An arginine on an exposed strand, just after a valine and two isoleucines, was the most distinctive residue of this site. The target was a HicA family addiction module toxin from the Parcubacteria group, and the binder was an antibody Fv. All structures and binding outcomes here came from prediction, not measurement.

Target sequence: MKPAEMLRVLLKAGFVIIRTRGSHILLRHPVTKRATTVLMHSGDLYRRTIANTLKQAGLPVKEFLRLLKH

Starting design: VH: QVQLVQSGAEVKKPGSSVKVSCKASGGFFSRQLTSWVRQAPGQGLEWMGGIYPGFGIINYAQKFQGRVTITADESTSTAYMELSSLRSEDTAVYYCARGDNLDDDDDYYYYYALDIWGQGTTVTVSS VL: QSALTQPASVSASPGQSITISCTGTSSSDIDYDYVSWYQQHPGKAPKLLIFDVNKRPSGVSHRFSGSKSGNTASLTISGLQAEDEADYYCSSVASYNKIVFGTGTKVTVL

Predicted starting complex, target first:
Amino acid sequence: MKPAEMLRVLLKAGFVIIRTRGSHILLRHPVTKRATTVLMHSGDLYRRTIANTLKQAGLPVKEFLRLLKH
Amino acid sequence: QVQLVQSGAEVKKPGSSVKVSCKASGGFFSRQLTSWVRQAPGQGLEWMGGIYPGFGIINYAQKFQGRVTITADESTSTAYMELSSLRSEDTAVYYCARGDNLDDDDDYYYYYALDIWGQGTTVTVSS
Amino acid sequence: QSALTQPASVSASPGQSITISCTGTSSSDIDYDYVSWYQQHPGKAPKLLIFDVNKRPSGVSHRFSGSKSGNTASLTISGLQAEDEADYYCSSVASYNKIVFGTGTKVTVL
């Protein structure tokens, strides 16, 4: 999956973009207070990177897959 | 210094559309947000939406969903806001605004902290 | 109706300090760690005074300070001067990548 797809899922999950530095986008959920970072690059995300992003976001894999379907 | 220069004032009839432009004179970075904010006479600031062109992200306030279209042309460093089905309550000053590097110690560009504003575009909707 | 409520007006004499509140509802999805404050003089665009609750952009007077507690952010103007007479707005972020402005406060210097 590409970084832009992950960004889209996080926005659908209620995260907001707080700030950027270079290709790094910081997102935070206003209710849960969890934060995660997406690095915007041209390649696909590594499986570990996807897992770490979801863990930091507190986004269960089941919910991630549901949001990705749209 | 980055400056945002907006198109001139417009007088419109109810039911028509208006398209306001916002050009960055010092350059336009694809990873910078441009927000649109309006202010009716004697009223407060109202966020309409924003565009983050480099990531293809466009967000609209719920109130304007379906009537507002926000676009950007990176080649001319220009953002656009189009509001359709105009009514008299759409009479306002329309601003574009963006965040820039606010802290000399880092290279962060802020989405929600708008430190650069255009001069405003007055749109008057009357019959 | 705005999710961020401010007092409609505040007044004080030169040299005094004032505090402007910016309060969300308990059910609001506002992120109170990312509150900004703006000053607006008549006929002018807003000017950013405070971001990230309590940080000043370069060139903003140290007379302006910000704080928060719970779902309330506050702007304090110390050593009030005639040029501080303006409208003041808070703002923050909400779920689904939205920006919300407060209802606005007119500051009058007596």

Binder residues are marked HC (heavy chain) or LC (light chain), and unmarked residues belong to the target. Numbering is sequential along each chain. Each candidate was made from, and compared with, the current lead, which at first was the starting design.

## Candidate 1

HC Tyr108Glu replaced a CDR-H3 ring that lay against the target's Arg19 and Arg21. The change was predicted to be harmless, but gave no advantage and was not kept. The glutamate formed salt bridges with both arginines, while HC Tyr52 lost contact with Thr20, so gains and losses may have cancelled.

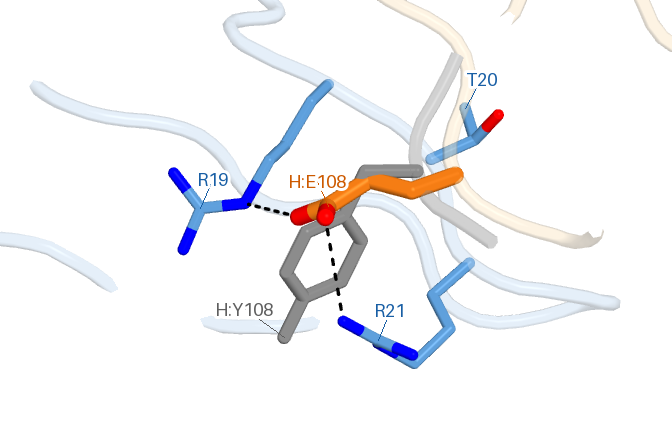
HC Tyr108Glu beside target Arg19, Thr20 and Arg21, with the old side chain gray, the new one orange and target residues blue. These views use one predicted model apiece and draw its polar contacts as dashes; some don't hold up in repeat predictions, and the text doesn't count them.

## Candidate 2

HC Tyr52Arg + LC Asn97Tyr altered both chains. In CDR-H2, HC Tyr52 had hydrogen-bonded to Thr20, while in CDR-L3, LC Asn97 had touched Leu11 and hydrogen-bonded to the Ile17 backbone. The pair ranked lower and was dropped. The complex could not be modelled reliably. An arginine near a basic strand, or a bulky ring replacing a small amide, could each have been responsible.

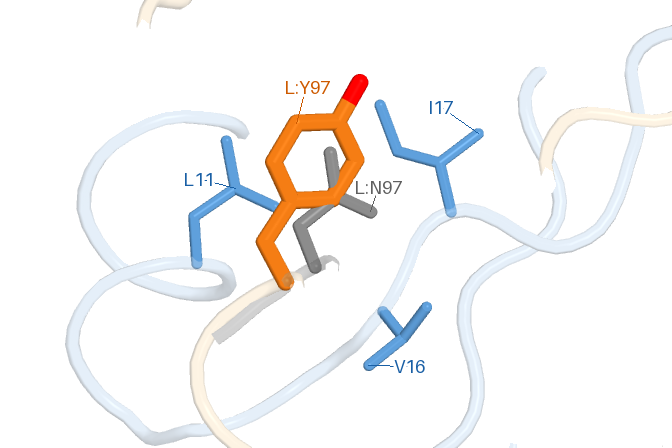
LC Asn97Tyr with target Leu11, Val16 and Ile17.

## Candidate 3

HC Tyr109Asn changed a CDR-H3 residue whose backbone paired with that of Thr20. It ranked about level, and the current lead stayed. The backbone hydrogen bond survived, although HC Tyr52 lost its own bond to Thr20. This position appeared to work through its main chain, with little need for the ring.

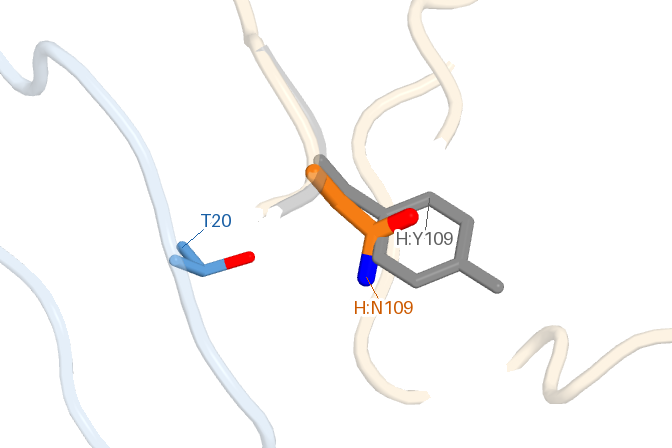
HC Tyr109Asn beside target Thr20.

## Candidate 4

HC Tyr52Asn + LC Asp29Tyr replaced the ring on Thr20 and a CDR-L1 aspartate that only grazed Pro30 and Val31. The predicted effect was neutral, and neither change was kept. HC Asn52 made no lasting contact, but HC Phe55 settled against Thr20 and LC Tyr29 against Val31. The HC Tyr52 ring seemed dispensable, at least with these compensations.

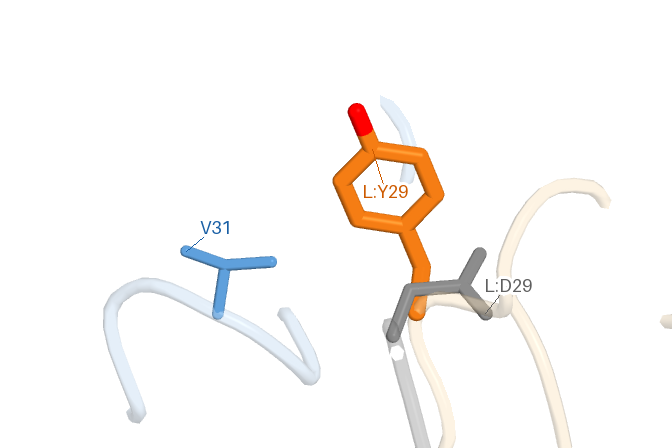
LC Asp29Tyr beside target Val31.

## Candidate 5

LC Asp29Asn removed the charge from that same aspartate at the edge of the Pro30 and Val31 loop. The ranking hardly moved, leaving the current lead in place. Asparagine brushed the loop just as lightly, and HC Phe55 picked up Leu7. With only nonpolar target side chains in reach, the charge had probably contributed little.

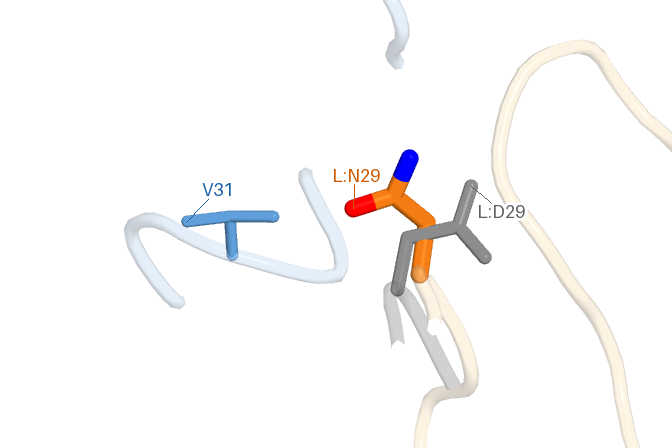
LC Asp29Asn near target Val31.

## Candidate 6

LC Val93Pro changed a CDR-L3 residue that rested on Val16. This was predicted to be helpful, and the candidate became the current lead. Proline rested on Val16 too, so the contacts did not explain the gain. Its ring restricts the backbone and may have steadied the loop while preserving a nonpolar surface.

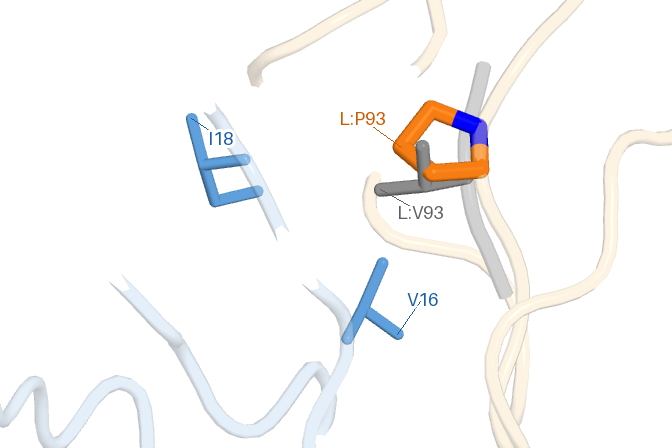
LC Val93Pro with target Val16 and Ile18.

## Candidate 7

HC Tyr112Asn + LC Ser95Val replaced a CDR-H3 ring lying on Ile18 and a CDR-L3 serine that skimmed Gly14, Val16 and Pro30. Together they made no clear predicted difference and were set aside. HC Asn112 lost hold of the target, whereas LC Val95 met Pro30 and LC Asp29 closed on Val31. Better light-chain packing may have offset the missing ring.

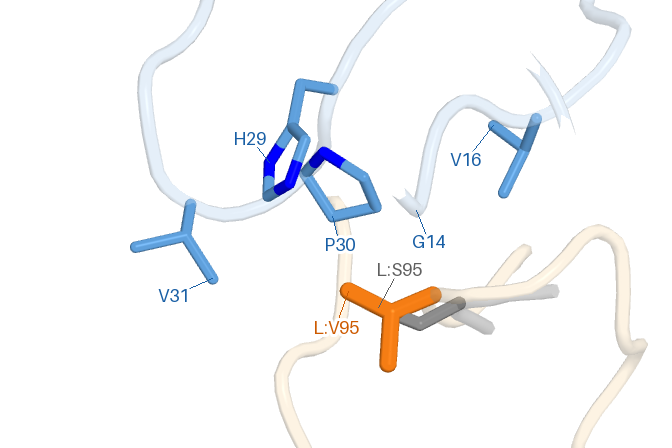
LC Ser95Val among target Gly14, Val16, His29, Pro30 and Val31.

## Candidate 8

HC Tyr111Glu exchanged a CDR-H3 residue that leaned on Ile17 and shared a backbone hydrogen bond with Ile18. It was predicted to be harmless but was not adopted. Glutamate kept the backbone bond and traded Ile17 for packing and a hydrogen bond at Thr20, apparently an even exchange.

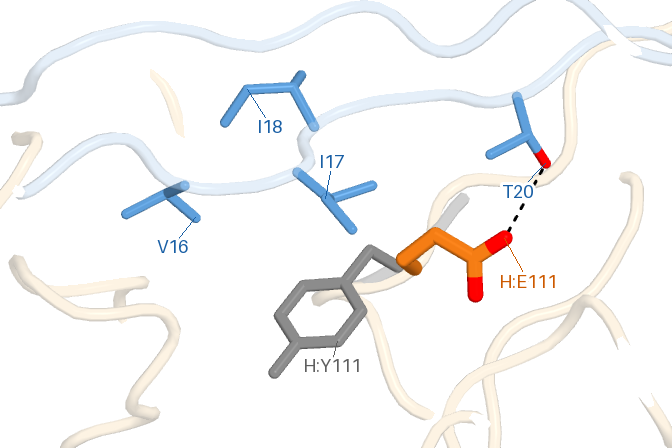
HC Tyr111Glu with target Val16, Ile17, Ile18 and Thr20.

## Candidate 9

HC Tyr108Glu + LC Ser95Val revisited the tyrosine on Arg19 and Arg21 and the serine loosely facing Gly14, Val16 and Pro30. The combination ranked higher, and both changes entered the current lead. HC Glu108 formed a salt bridge with Arg19 and lay along Arg21, while LC Val95 covered Pro30 and LC Asp29 reached Val31.

An acid suits arginines and valine suits a proline ring, so both may have contributed. Neither could take sole credit: the glutamate had been neutral in the starting design, and the valine was never tried alone.

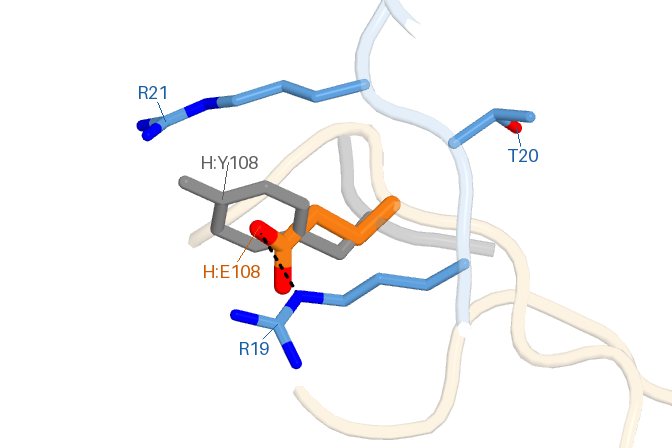
HC Tyr108Glu with target Arg19, Thr20 and Arg21.

## Candidate 10

LC Asp31His + LC Tyr34Gly both fell in CDR-L1. The aspartate had formed a salt bridge with Arg28 and touched Pro30, and the tyrosine had lain across Ile18 and Arg28. The predicted effect was strongly negative, and the pair was discarded. No trustworthy binding geometry emerged. Stripping both charge pairing and aromatic cover from Arg28 was a likely cause, though the two could not be separated.

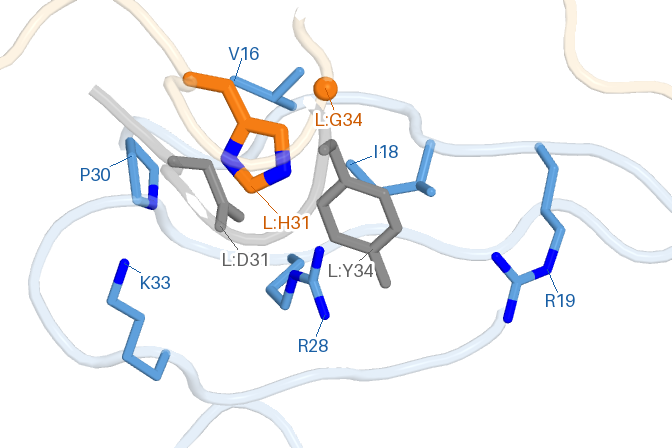
LC Asp31His + LC Tyr34Gly with target Val16, Ile18, Arg19, Arg28, Pro30 and Lys33.

## Candidate 11

HC Tyr52Ser + HC Asp107Gly replaced a ring that now sat on Ile17 and a CDR-H3 aspartate lightly contacting Thr20, Arg21 and Gly22. The pair was predicted to be harmful and was not kept. Serine found no stable partner, glycine remained marginal, and LC Tyr96 lost its backbone bond to Gly14. Since candidate 4 had tolerated losing the same ring, added flexibility from glycine was a plausible but untested cause.

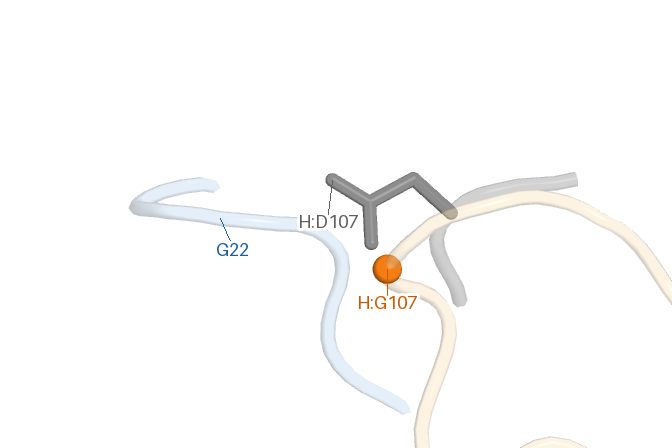
HC Asp107Gly near target Gly22.

## Candidate 12

HC Asp106Ser + HC Tyr111Phe removed a CDR-H3 acid paired with Arg21 and a hydroxyl bonded to Thr20. The candidate ranked alongside the current lead without replacing it. Serine made no steady contact, while phenylalanine retained the packing on Ile17, Arg19 and Thr20 and the backbone bond to Ile18. Neighbouring acids in the loop may have made that salt bridge redundant.

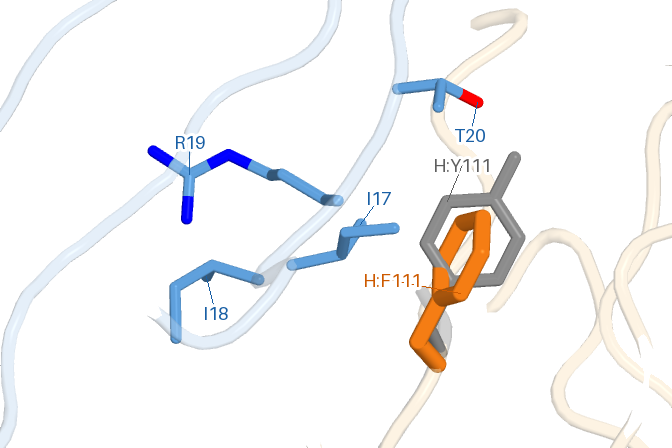
HC Tyr111Phe with target Ile17, Ile18, Arg19 and Thr20.

## Candidate 13

LC Asp29Asn + LC Ile30Val changed adjacent CDR-L1 residues, the first resting on Val31 and the second just reaching Pro30. The predicted effect was positive, and both were carried forward. Contacts stayed the same and offered no explanation. LC Asp29Asn had been neutral in candidate 5, so the gain could have come from the smaller valine, from an amide now lying closer to Val31, or from both.

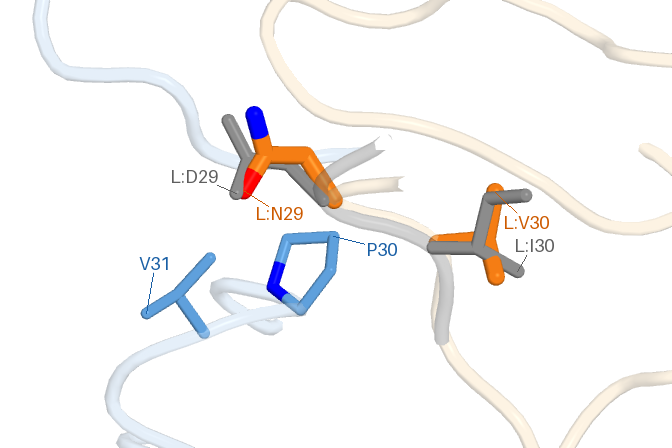
LC Asp29Asn + LC Ile30Val beside target Pro30 and Val31.

## Candidate 14

HC Tyr111Phe, now alone, took the hydroxyl off a ring lying against Ile17 and Thr20. It was predicted to be harmless, and the current lead stood. Phenylalanine kept those contacts, reached Arg19 and made the backbone bond to Ile18. The hydroxyl therefore seemed unimportant.

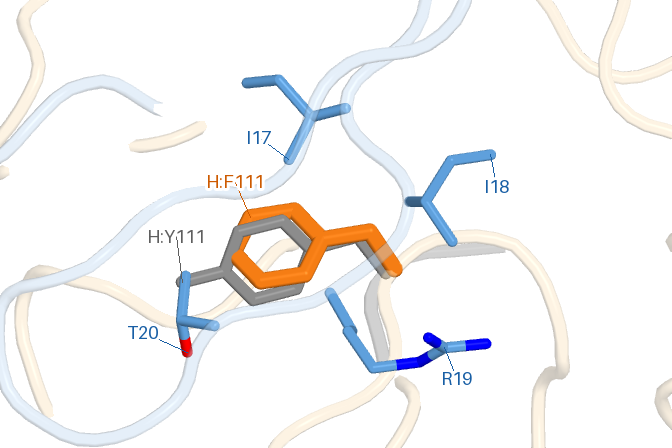
HC Tyr111Phe along target Ile17 to Thr20.

## Candidate 15

HC Tyr111Phe + LC Lys98Arg changed the same ring on Ile17 and Thr20, plus a CDR-L3 lysine with no consistent target partner. The ranking was essentially unchanged, and neither was retained. Phenylalanine again added Arg19, while LC Arg98 stayed unengaged. Both swaps were probably too conservative to matter.

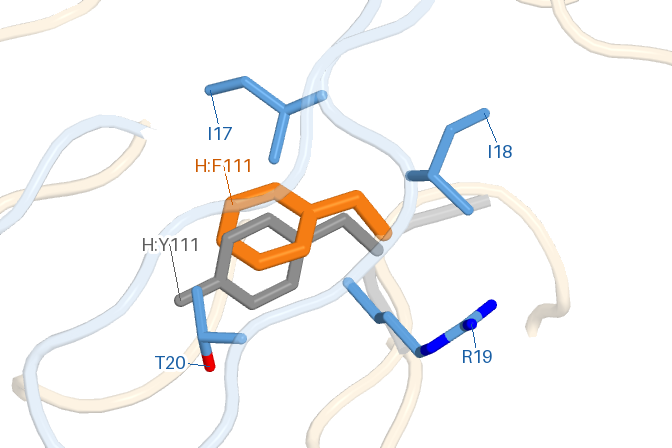
HC Tyr111Phe beside target Ile17, Ile18, Arg19 and Thr20.

## Candidate 16

LC Asn29Asp + LC Asn97Pro replaced the amide on Val31 and the one that touched Leu11 and hydrogen-bonded to the Ile17 backbone. This candidate ranked far lower and was dropped. LC Asp29 only grazed its loop, LC Pro97 lost steady contact, LC Tyr96 left Gly14, and HC Ile57 left Leu11.

Proline cannot donate a hydrogen bond and may have distorted CDR-L3. It was the likelier cause, since earlier leads had carried LC Asp29, but it was not tested alone.

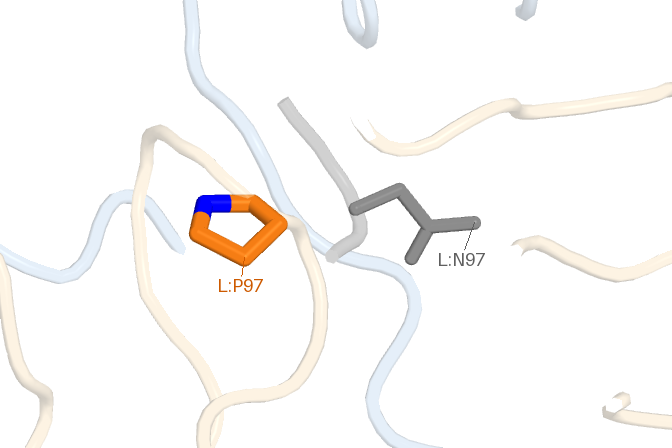
LC Asn97Pro, with the earlier binder laid onto the new pose and no target residue near enough to draw.

## What the target favored

The best design was candidate 13, carrying HC Tyr108Glu + LC Asp29Asn + LC Ile30Val + LC Val93Pro + LC Ser95Val. It ranked far higher than the start, although its predicted interface was only moderately confident.

Final design: VH: QVQLVQSGAEVKKPGSSVKVSCKASGGFFSRQLTSWVRQAPGQGLEWMGGIYPGFGIINYAQKFQGRVTITADESTSTAYMELSSLRSEDTAVYYCARGDNLDDDDDEYYYYALDIWGQGTTVTVSS VL: QSALTQPASVSASPGQSITISCTGTSSSNVDYDYVSWYQQHPGKAPKLLIFDVNKRPSGVSHRFSGSKSGNTASLTISGLQAEDEADYYCSSPAVYNKIVFGTGTKVTVL

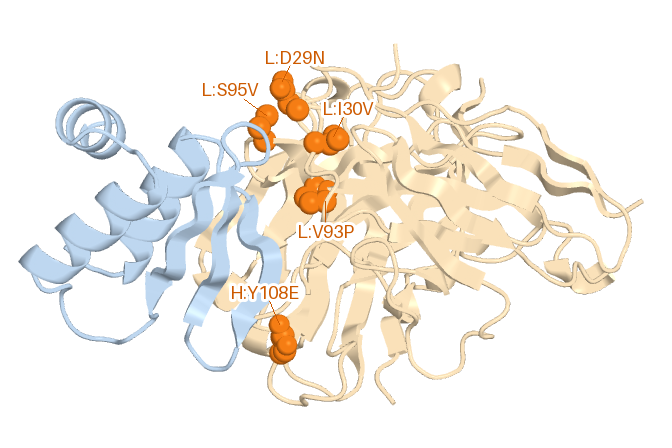
The whole final complex, with the target pale blue, the binder pale orange and side chains that differ from the start as orange spheres.

The predictions favored acids facing the target's arginines: HC Glu108 and LC Asp52 at Arg19, HC Asp105 and HC Glu108 at Arg21, and LC Asp31 and LC Asp33 at Arg28. Nonpolar or aromatic side chains suited the surrounding surface, with HC Phe55 and HC Ile57 around Leu7, LC Tyr34 and HC Tyr112 on Ile18, LC Pro93 on Val16 and LC Val95 on Pro30. Beside Pro30 and Val31, the uncharged pair LC Asn29 and LC Val30 was preferred.

Exposed target backbone was met by hydrogen bonds from HC Asp107, HC Tyr109, LC Tyr96 and the small amide LC Asn97. The side chains of HC Tyr109 and HC Tyr111 tolerated the replacements tried. The predictions argued against removing LC Asp31 and LC Tyr34 together, shrinking HC Tyr52 and HC Asp107 together, or putting tyrosine or proline in place of LC Asn97, though each warning rested on paired changes.